# Fitting a minibinder to an amidohydrolase

Let's begin with the surface our binder covers: a largely helical patch on an amidohydrolase from a Planctomycetota bacterium, with a mix of hydrophobic, polar and charged side chains.

Here is the target: MTAESDDPKAILDRAAPQLAHLWMIRTFLKHAEEVQDHDDVLEVPRALFDAIRAAEPSMEAGDYTRALHKLRGKFPKVEAARDLYLARYREISDHTNHQMAALSLDAAVKALGEIISVKGTG

And here is our 80-residue starting minibinder: FSFFFLRAFLLILSRNDPESIAEAVRAVLIAARAYLKRYPDDKEVREELREVIEEMIKSGKGVTPEEMEELKRLEARLKQ

The structures and binding effects I describe are all computed, never measured. Each trial is compared with the reference, our best design so far, and a substitution stays only if it improves predicted binding.

## p.Glu23Tyr

We start in the binder's second helix, where Glu23 forms salt bridges with target Arg26 and Lys30. Putting tyrosine here is predicted to disfavor complex formation. The variant has no reliable pose, but a neutral ring cannot supply the charge those bridges need.

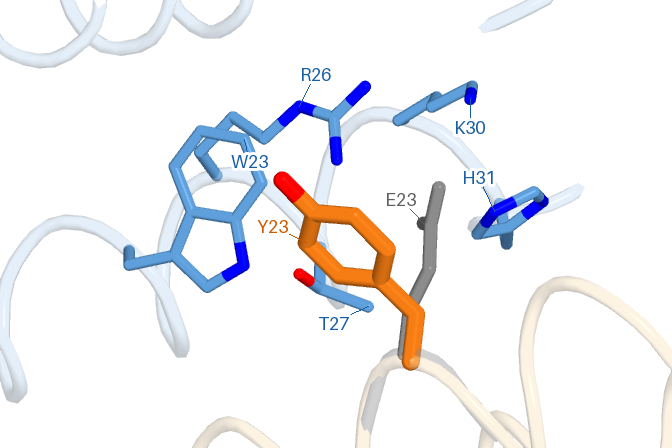
Here p.Glu23Tyr is overlaid on the reference pose, old side chain gray and new orange, with target Trp23, Arg26, Thr27, Lys30 and His31 in blue. Here and below, any dashes link polar atoms that lie close in one sampled model; the discussion ignores those that don't recur across predictions.

## p.Arg15Gln

In the binder's first helix, Arg15 hydrogen-bonds to the target's His31 backbone, rests against Ala32 and Glu33, and forms salt bridges with Glu33 and Glu34. Predicted affinity after p.Arg15Gln stands below that of the reference. We cannot place this variant with confidence; presumably glutamine, shorter and uncharged, serves those glutamates less well.

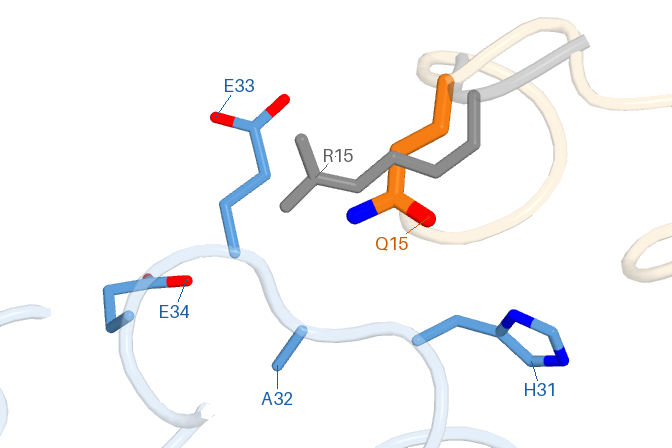
The substitution p.Arg15Gln beside target His31, Ala32, Glu33 and Glu34.

## p.Arg38Asp

Binder Arg38, in the second helix, leans on target Pro17 and Arg14, bringing two positive charges close. Swap in aspartate and the binder ends up weaker in the prediction. No dependable pose emerges to explain why. Perhaps the long side chain's packing matters more than the repulsion.

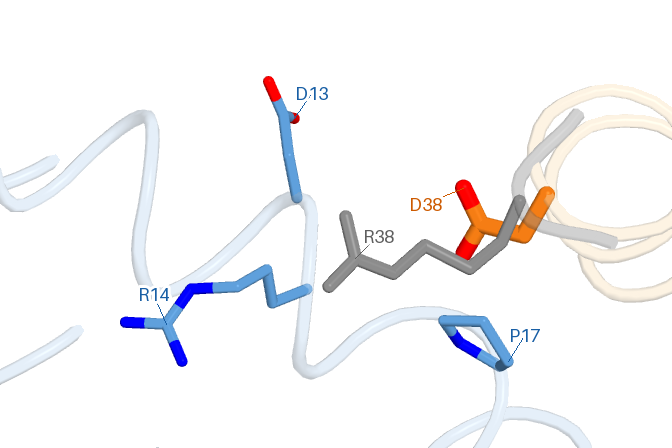
The substitution p.Arg38Asp beside target Asp13, Arg14 and Pro17.

## p.Glu23Gln

Back to binder Glu23 and its target partners, Arg26 and Lys30. Relative to the reference, p.Glu23Gln is predicted to bind worse. Its contacts are uncertain, but glutamine keeps roughly the shape of glutamate, which suggests that the charge itself matters.

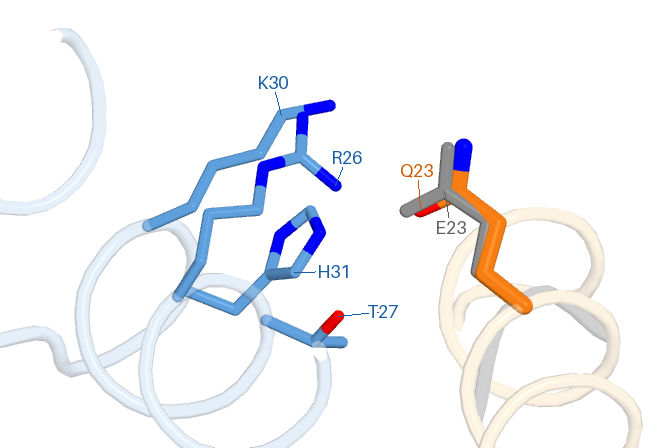
An overlay of p.Glu23Gln on the reference pose, with target Arg26, Thr27, Lys30 and His31.

## p.Phe9Arg

Phe9, in the binder's first helix, only grazes target Met24. Following p.Phe9Arg, this binder is expected to bind more weakly. There is no trustworthy pose, though a charged group would plausibly be unwelcome beside that hydrophobic methionine.

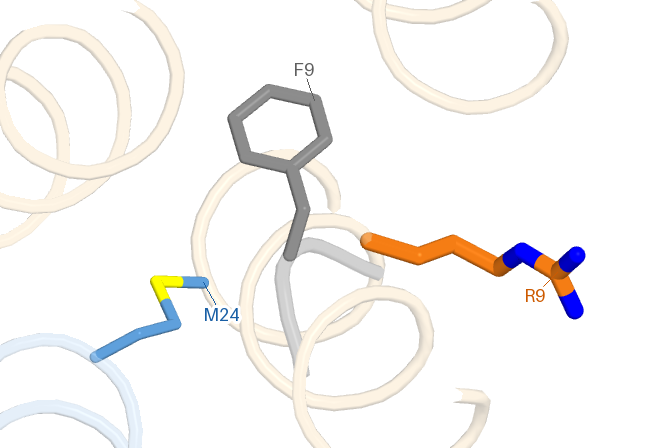
An overlay of p.Phe9Arg on the reference pose, with target Met24.

## p.Phe9Met

Now the same binder Phe9, with its glancing contact on target Met24, becomes methionine. The predicted verdict on affinity: an improvement over the reference, so we carry it forward.

Met9 settles against target Met24 and Thr27, probably because a flexible, nonpolar chain can follow this surface better than a rigid ring. Its neighbors adjust too. Binder Phe4 leaves target Ile25, Phe28 and Ala101 for Asn97 and Met100, while binder Phe5 picks up Ile25.

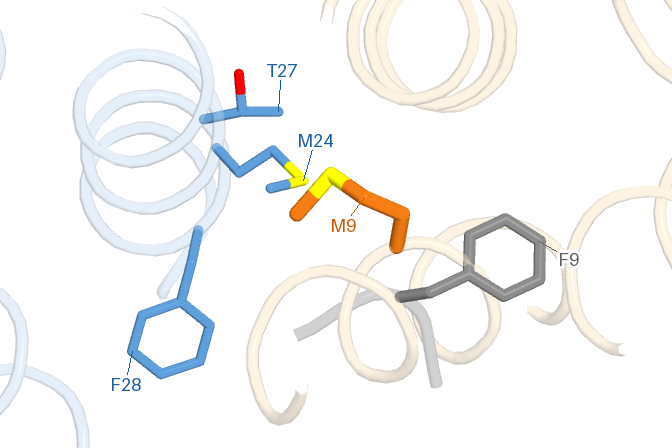
The substitution p.Phe9Met beside target Met24, Thr27 and Phe28.

## p.Phe4Gln

So Phe4, in the binder's first helix, now lies against target Asn97 and Met100. Replacing it with glutamine is expected to disfavor complex formation, and strongly. The variant finds no convincing placement. My reading is that a polar amide cannot replace the ring's hydrophobic contact with Met100.

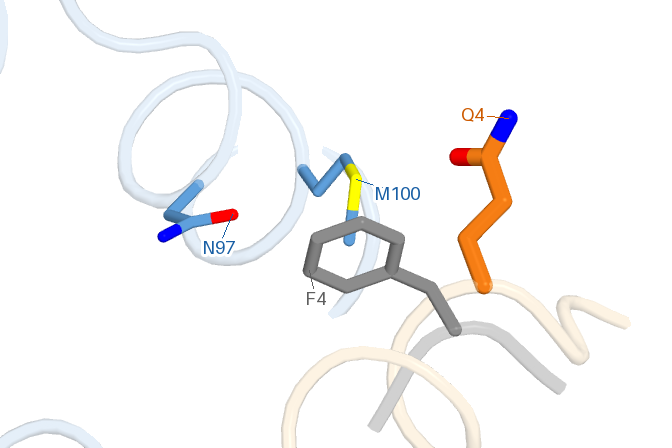
The substitution p.Phe4Gln beside target Asn97 and Met100.

## p.Phe5Tyr

Next door, binder Phe5 currently nestles among target Ile25, Phe28, Met100, Ala101 and Ser104. Computed affinity after p.Phe5Tyr falls below that of the reference.

Yet tyrosine keeps those contacts, adds target Met24, and hydrogen-bonds to the backbone of Asn97 and Ala101. The contacts alone don't explain the loss. Burying a hydroxyl in this mostly nonpolar site may cost more than the bonds repay.

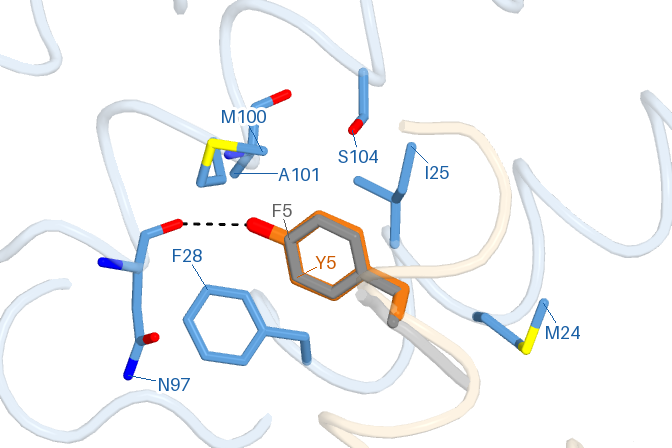
The substitution p.Phe5Tyr among target Met24, Ile25, Phe28, Asn97, Met100, Ala101 and Ser104.

## p.Phe5Trp

What about tryptophan for binder Phe5, in that same site around target Ile25, Phe28 and Ala101? Swap it in and we end up with a weaker predicted binder. Tryptophan retains the old contacts, reaches target His21 and Met24, and hydrogen-bonds to Ser104. Again, added contacts don't account for the result; the larger rigid ring may fit awkwardly.

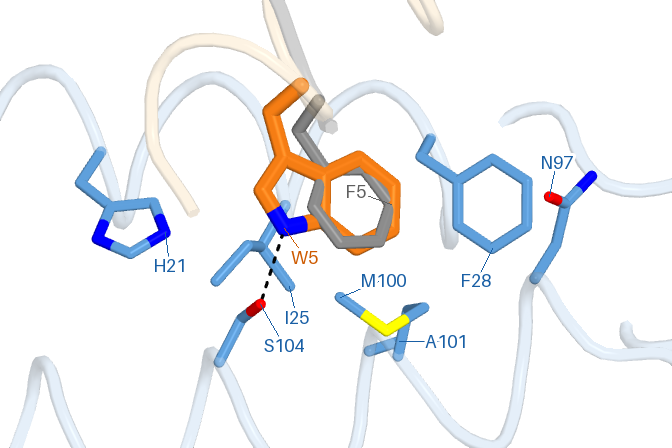
The substitution p.Phe5Trp among target His21, Ile25, Phe28, Asn97, Met100, Ala101 and Ser104.

## p.Ala27Tyr

Ala27, in the binder's second helix, just brushes target Trp23, Met24 and Thr27. Relative to the reference, p.Ala27Tyr is expected to bind far worse. Without a credible pose, we can only infer that the ring lacks room. Light contact need not mean there is space to fill.

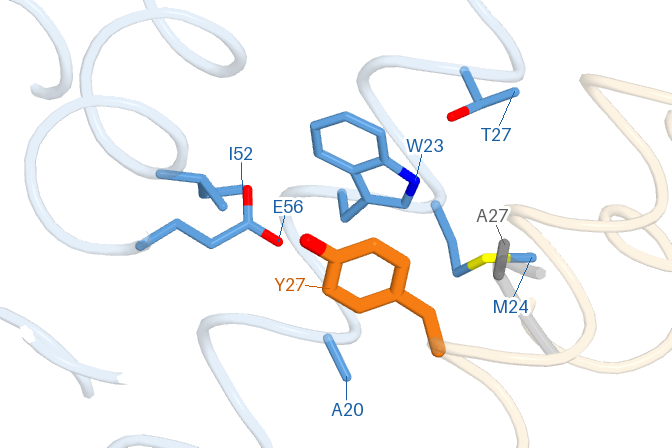
The substitution p.Ala27Tyr with target Ala20, Trp23, Met24, Thr27, Ile52 and Glu56.

## p.Ser20Asn

Earlier in that helix, binder Ser20 sits against target His31 and hydrogen-bonds to it. Following p.Ser20Asn, the binder is predicted to bind much more weakly. Its placement is unresolved. Asparagine can also form hydrogen bonds, so I suspect its extra bulk.

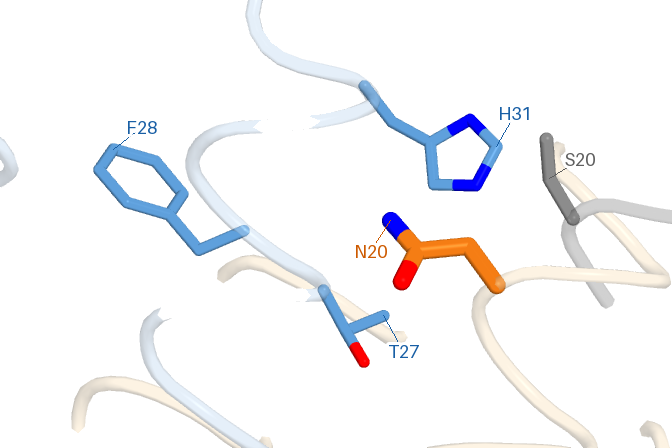
The substitution p.Ser20Asn beside target Thr27, Phe28 and His31.

## p.Phe5Met

We return to binder Phe5, among target Ile25, Phe28, Met100, Ala101 and Ser104, this time with methionine. The computed verdict on affinity: a large improvement. This becomes our reference, with Met9 retained.

Met5 gives up target Met100, keeps the others and adds His21 and Met24, while binder Ile12 regains contact with target Thr27. Tryptophan reaches His21 and Met24 too, so the likelier advantage is how a slim, flexible chain conforms to the site.

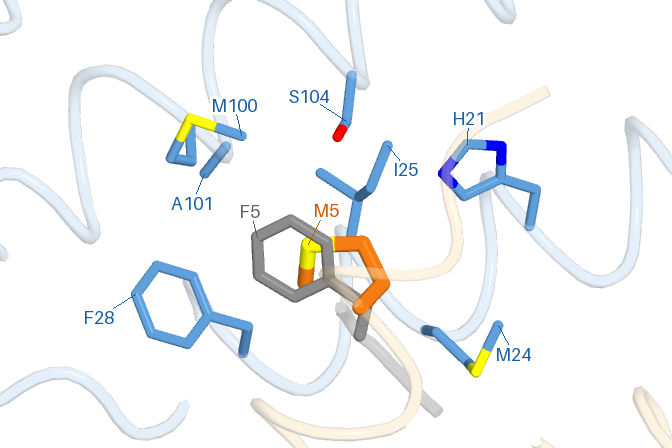
The substitution p.Phe5Met among target His21, Met24, Ile25, Phe28, Met100, Ala101 and Ser104.

## p.Ser2Phe

Ser2, in the binder's opening loop, makes only faint contact with target His21 and Ser104. Phenylalanine here is predicted to disfavor complex formation by a wide margin. The ring meets target Met24, and binder Phe1 gains contacts with target Met100, Leu103 and Ser104. Those gains leave the decline unexplained, although the loop may have to strain to accommodate the ring.

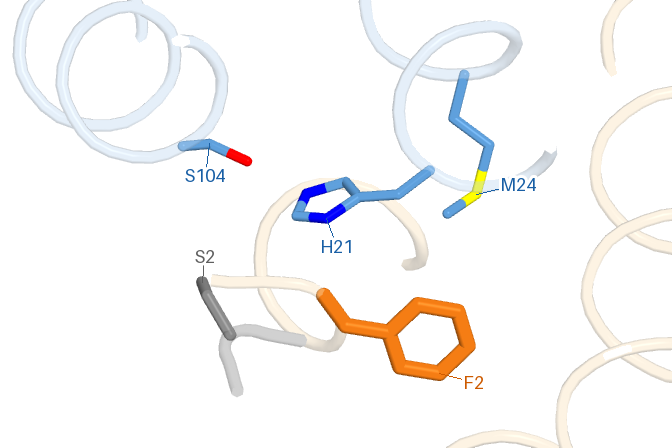
The substitution p.Ser2Phe with target His21, Met24 and Ser104.

## p.Ser20Tyr

Now binder Ser20, the hydrogen-bond partner of target His31, becomes tyrosine. Predicted affinity stands far below that of the reference. Tyrosine still touches His31 but loses the hydrogen bond, and binder Ile30 loses contact with target Ala20. That suggests the bulky ring disturbs how the second helix sits.

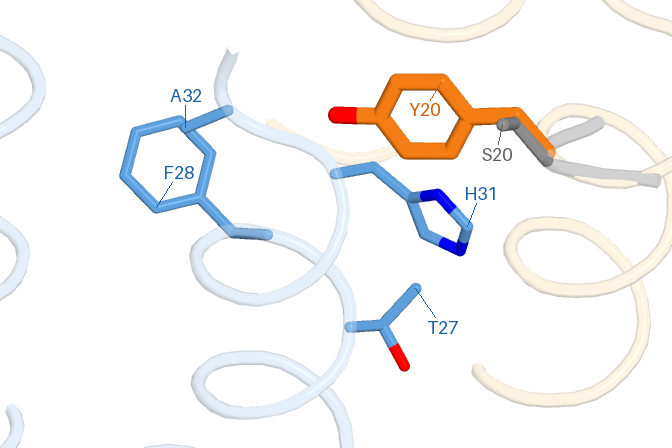
The substitution p.Ser20Tyr beside target Thr27, Phe28, His31 and Ala32.

## p.Ser20Ala

Alanine removes the hydroxyl from binder Ser20, which hydrogen-bonds to target His31. Make that swap and the design is expected to bind about as well as the reference, so serine stays. Alanine touches His31 without the hydrogen bond, and binder Arg15 gains a salt bridge with target Glu33. That bridge may compensate, but the variants here together suggest that small size matters more than the bond.

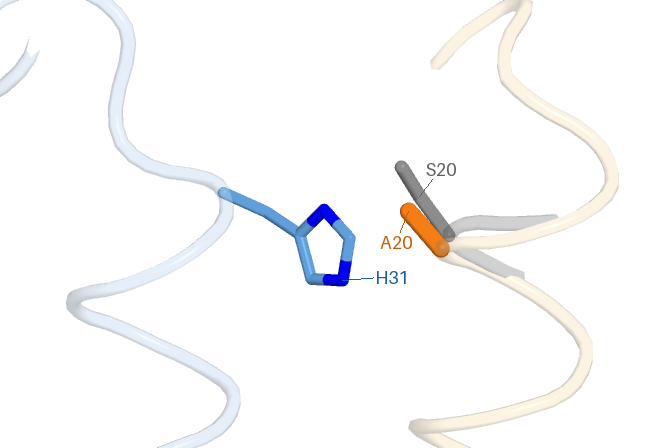
The substitution p.Ser20Ala beside target His31.

## p.Glu23Lys

In the reference, binder Glu23 pairs with target Arg26 and Lys30 and also hydrogen-bonds to His31. By comparison, p.Glu23Lys is predicted to bind far worse. We get no reliable pose, but reversing the charge would plausibly turn attraction into repulsion.

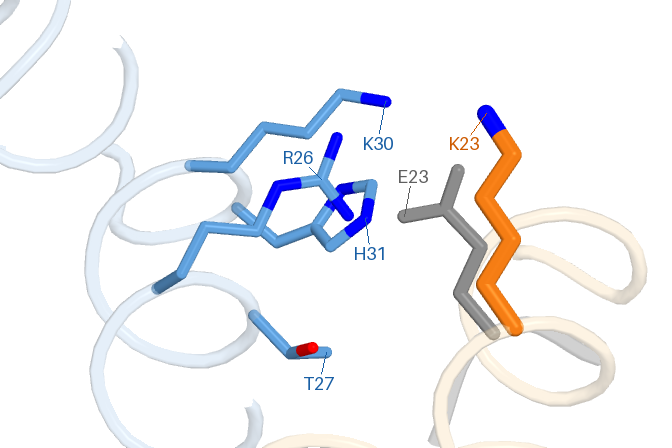
An overlay of p.Glu23Lys on the reference pose, with target Arg26, Thr27, Lys30 and His31.

## p.Phe5Met/p.Phe9Met

Our best design carries p.Phe5Met/p.Phe9Met. It is predicted to bind far better than the starting design, and its interface is modelled with confidence.

Here is its sequence: FSFFMLRAMLLILSRNDPESIAEAVRAVLIAARAYLKRYPDDKEVREELREVIEEMIKSGKGVTPEEMEELKRLEARLKQ

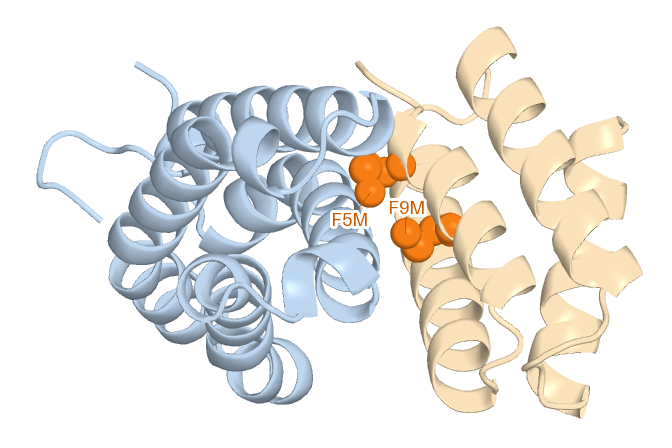
The whole complex, target pale blue and binder pale orange, with the p.Phe5Met/p.Phe9Met side chains as orange spheres.

So what does this target want? On the binder's first helix, the predictions favor flexible, nonpolar methionines at positions 5 and 9, against the target patch around Met24 and Phe28. They also favor keeping hydrophobic Phe4 against target Met100, and long, positive Arg15 near target His31. On the second helix, they favor a small residue at 20, a negative charge at 23 facing target Arg26 and Lys30, alanine at 27, and arginine at 38 against target Pro17.

As for what to avoid in the binder, the predictions argue against bulky rings at 2, 5, 20 and 27, asparagine at 20, glutamine at 4 or 15, arginine at 9, aspartate at 38, and removing or reversing the charge at 23.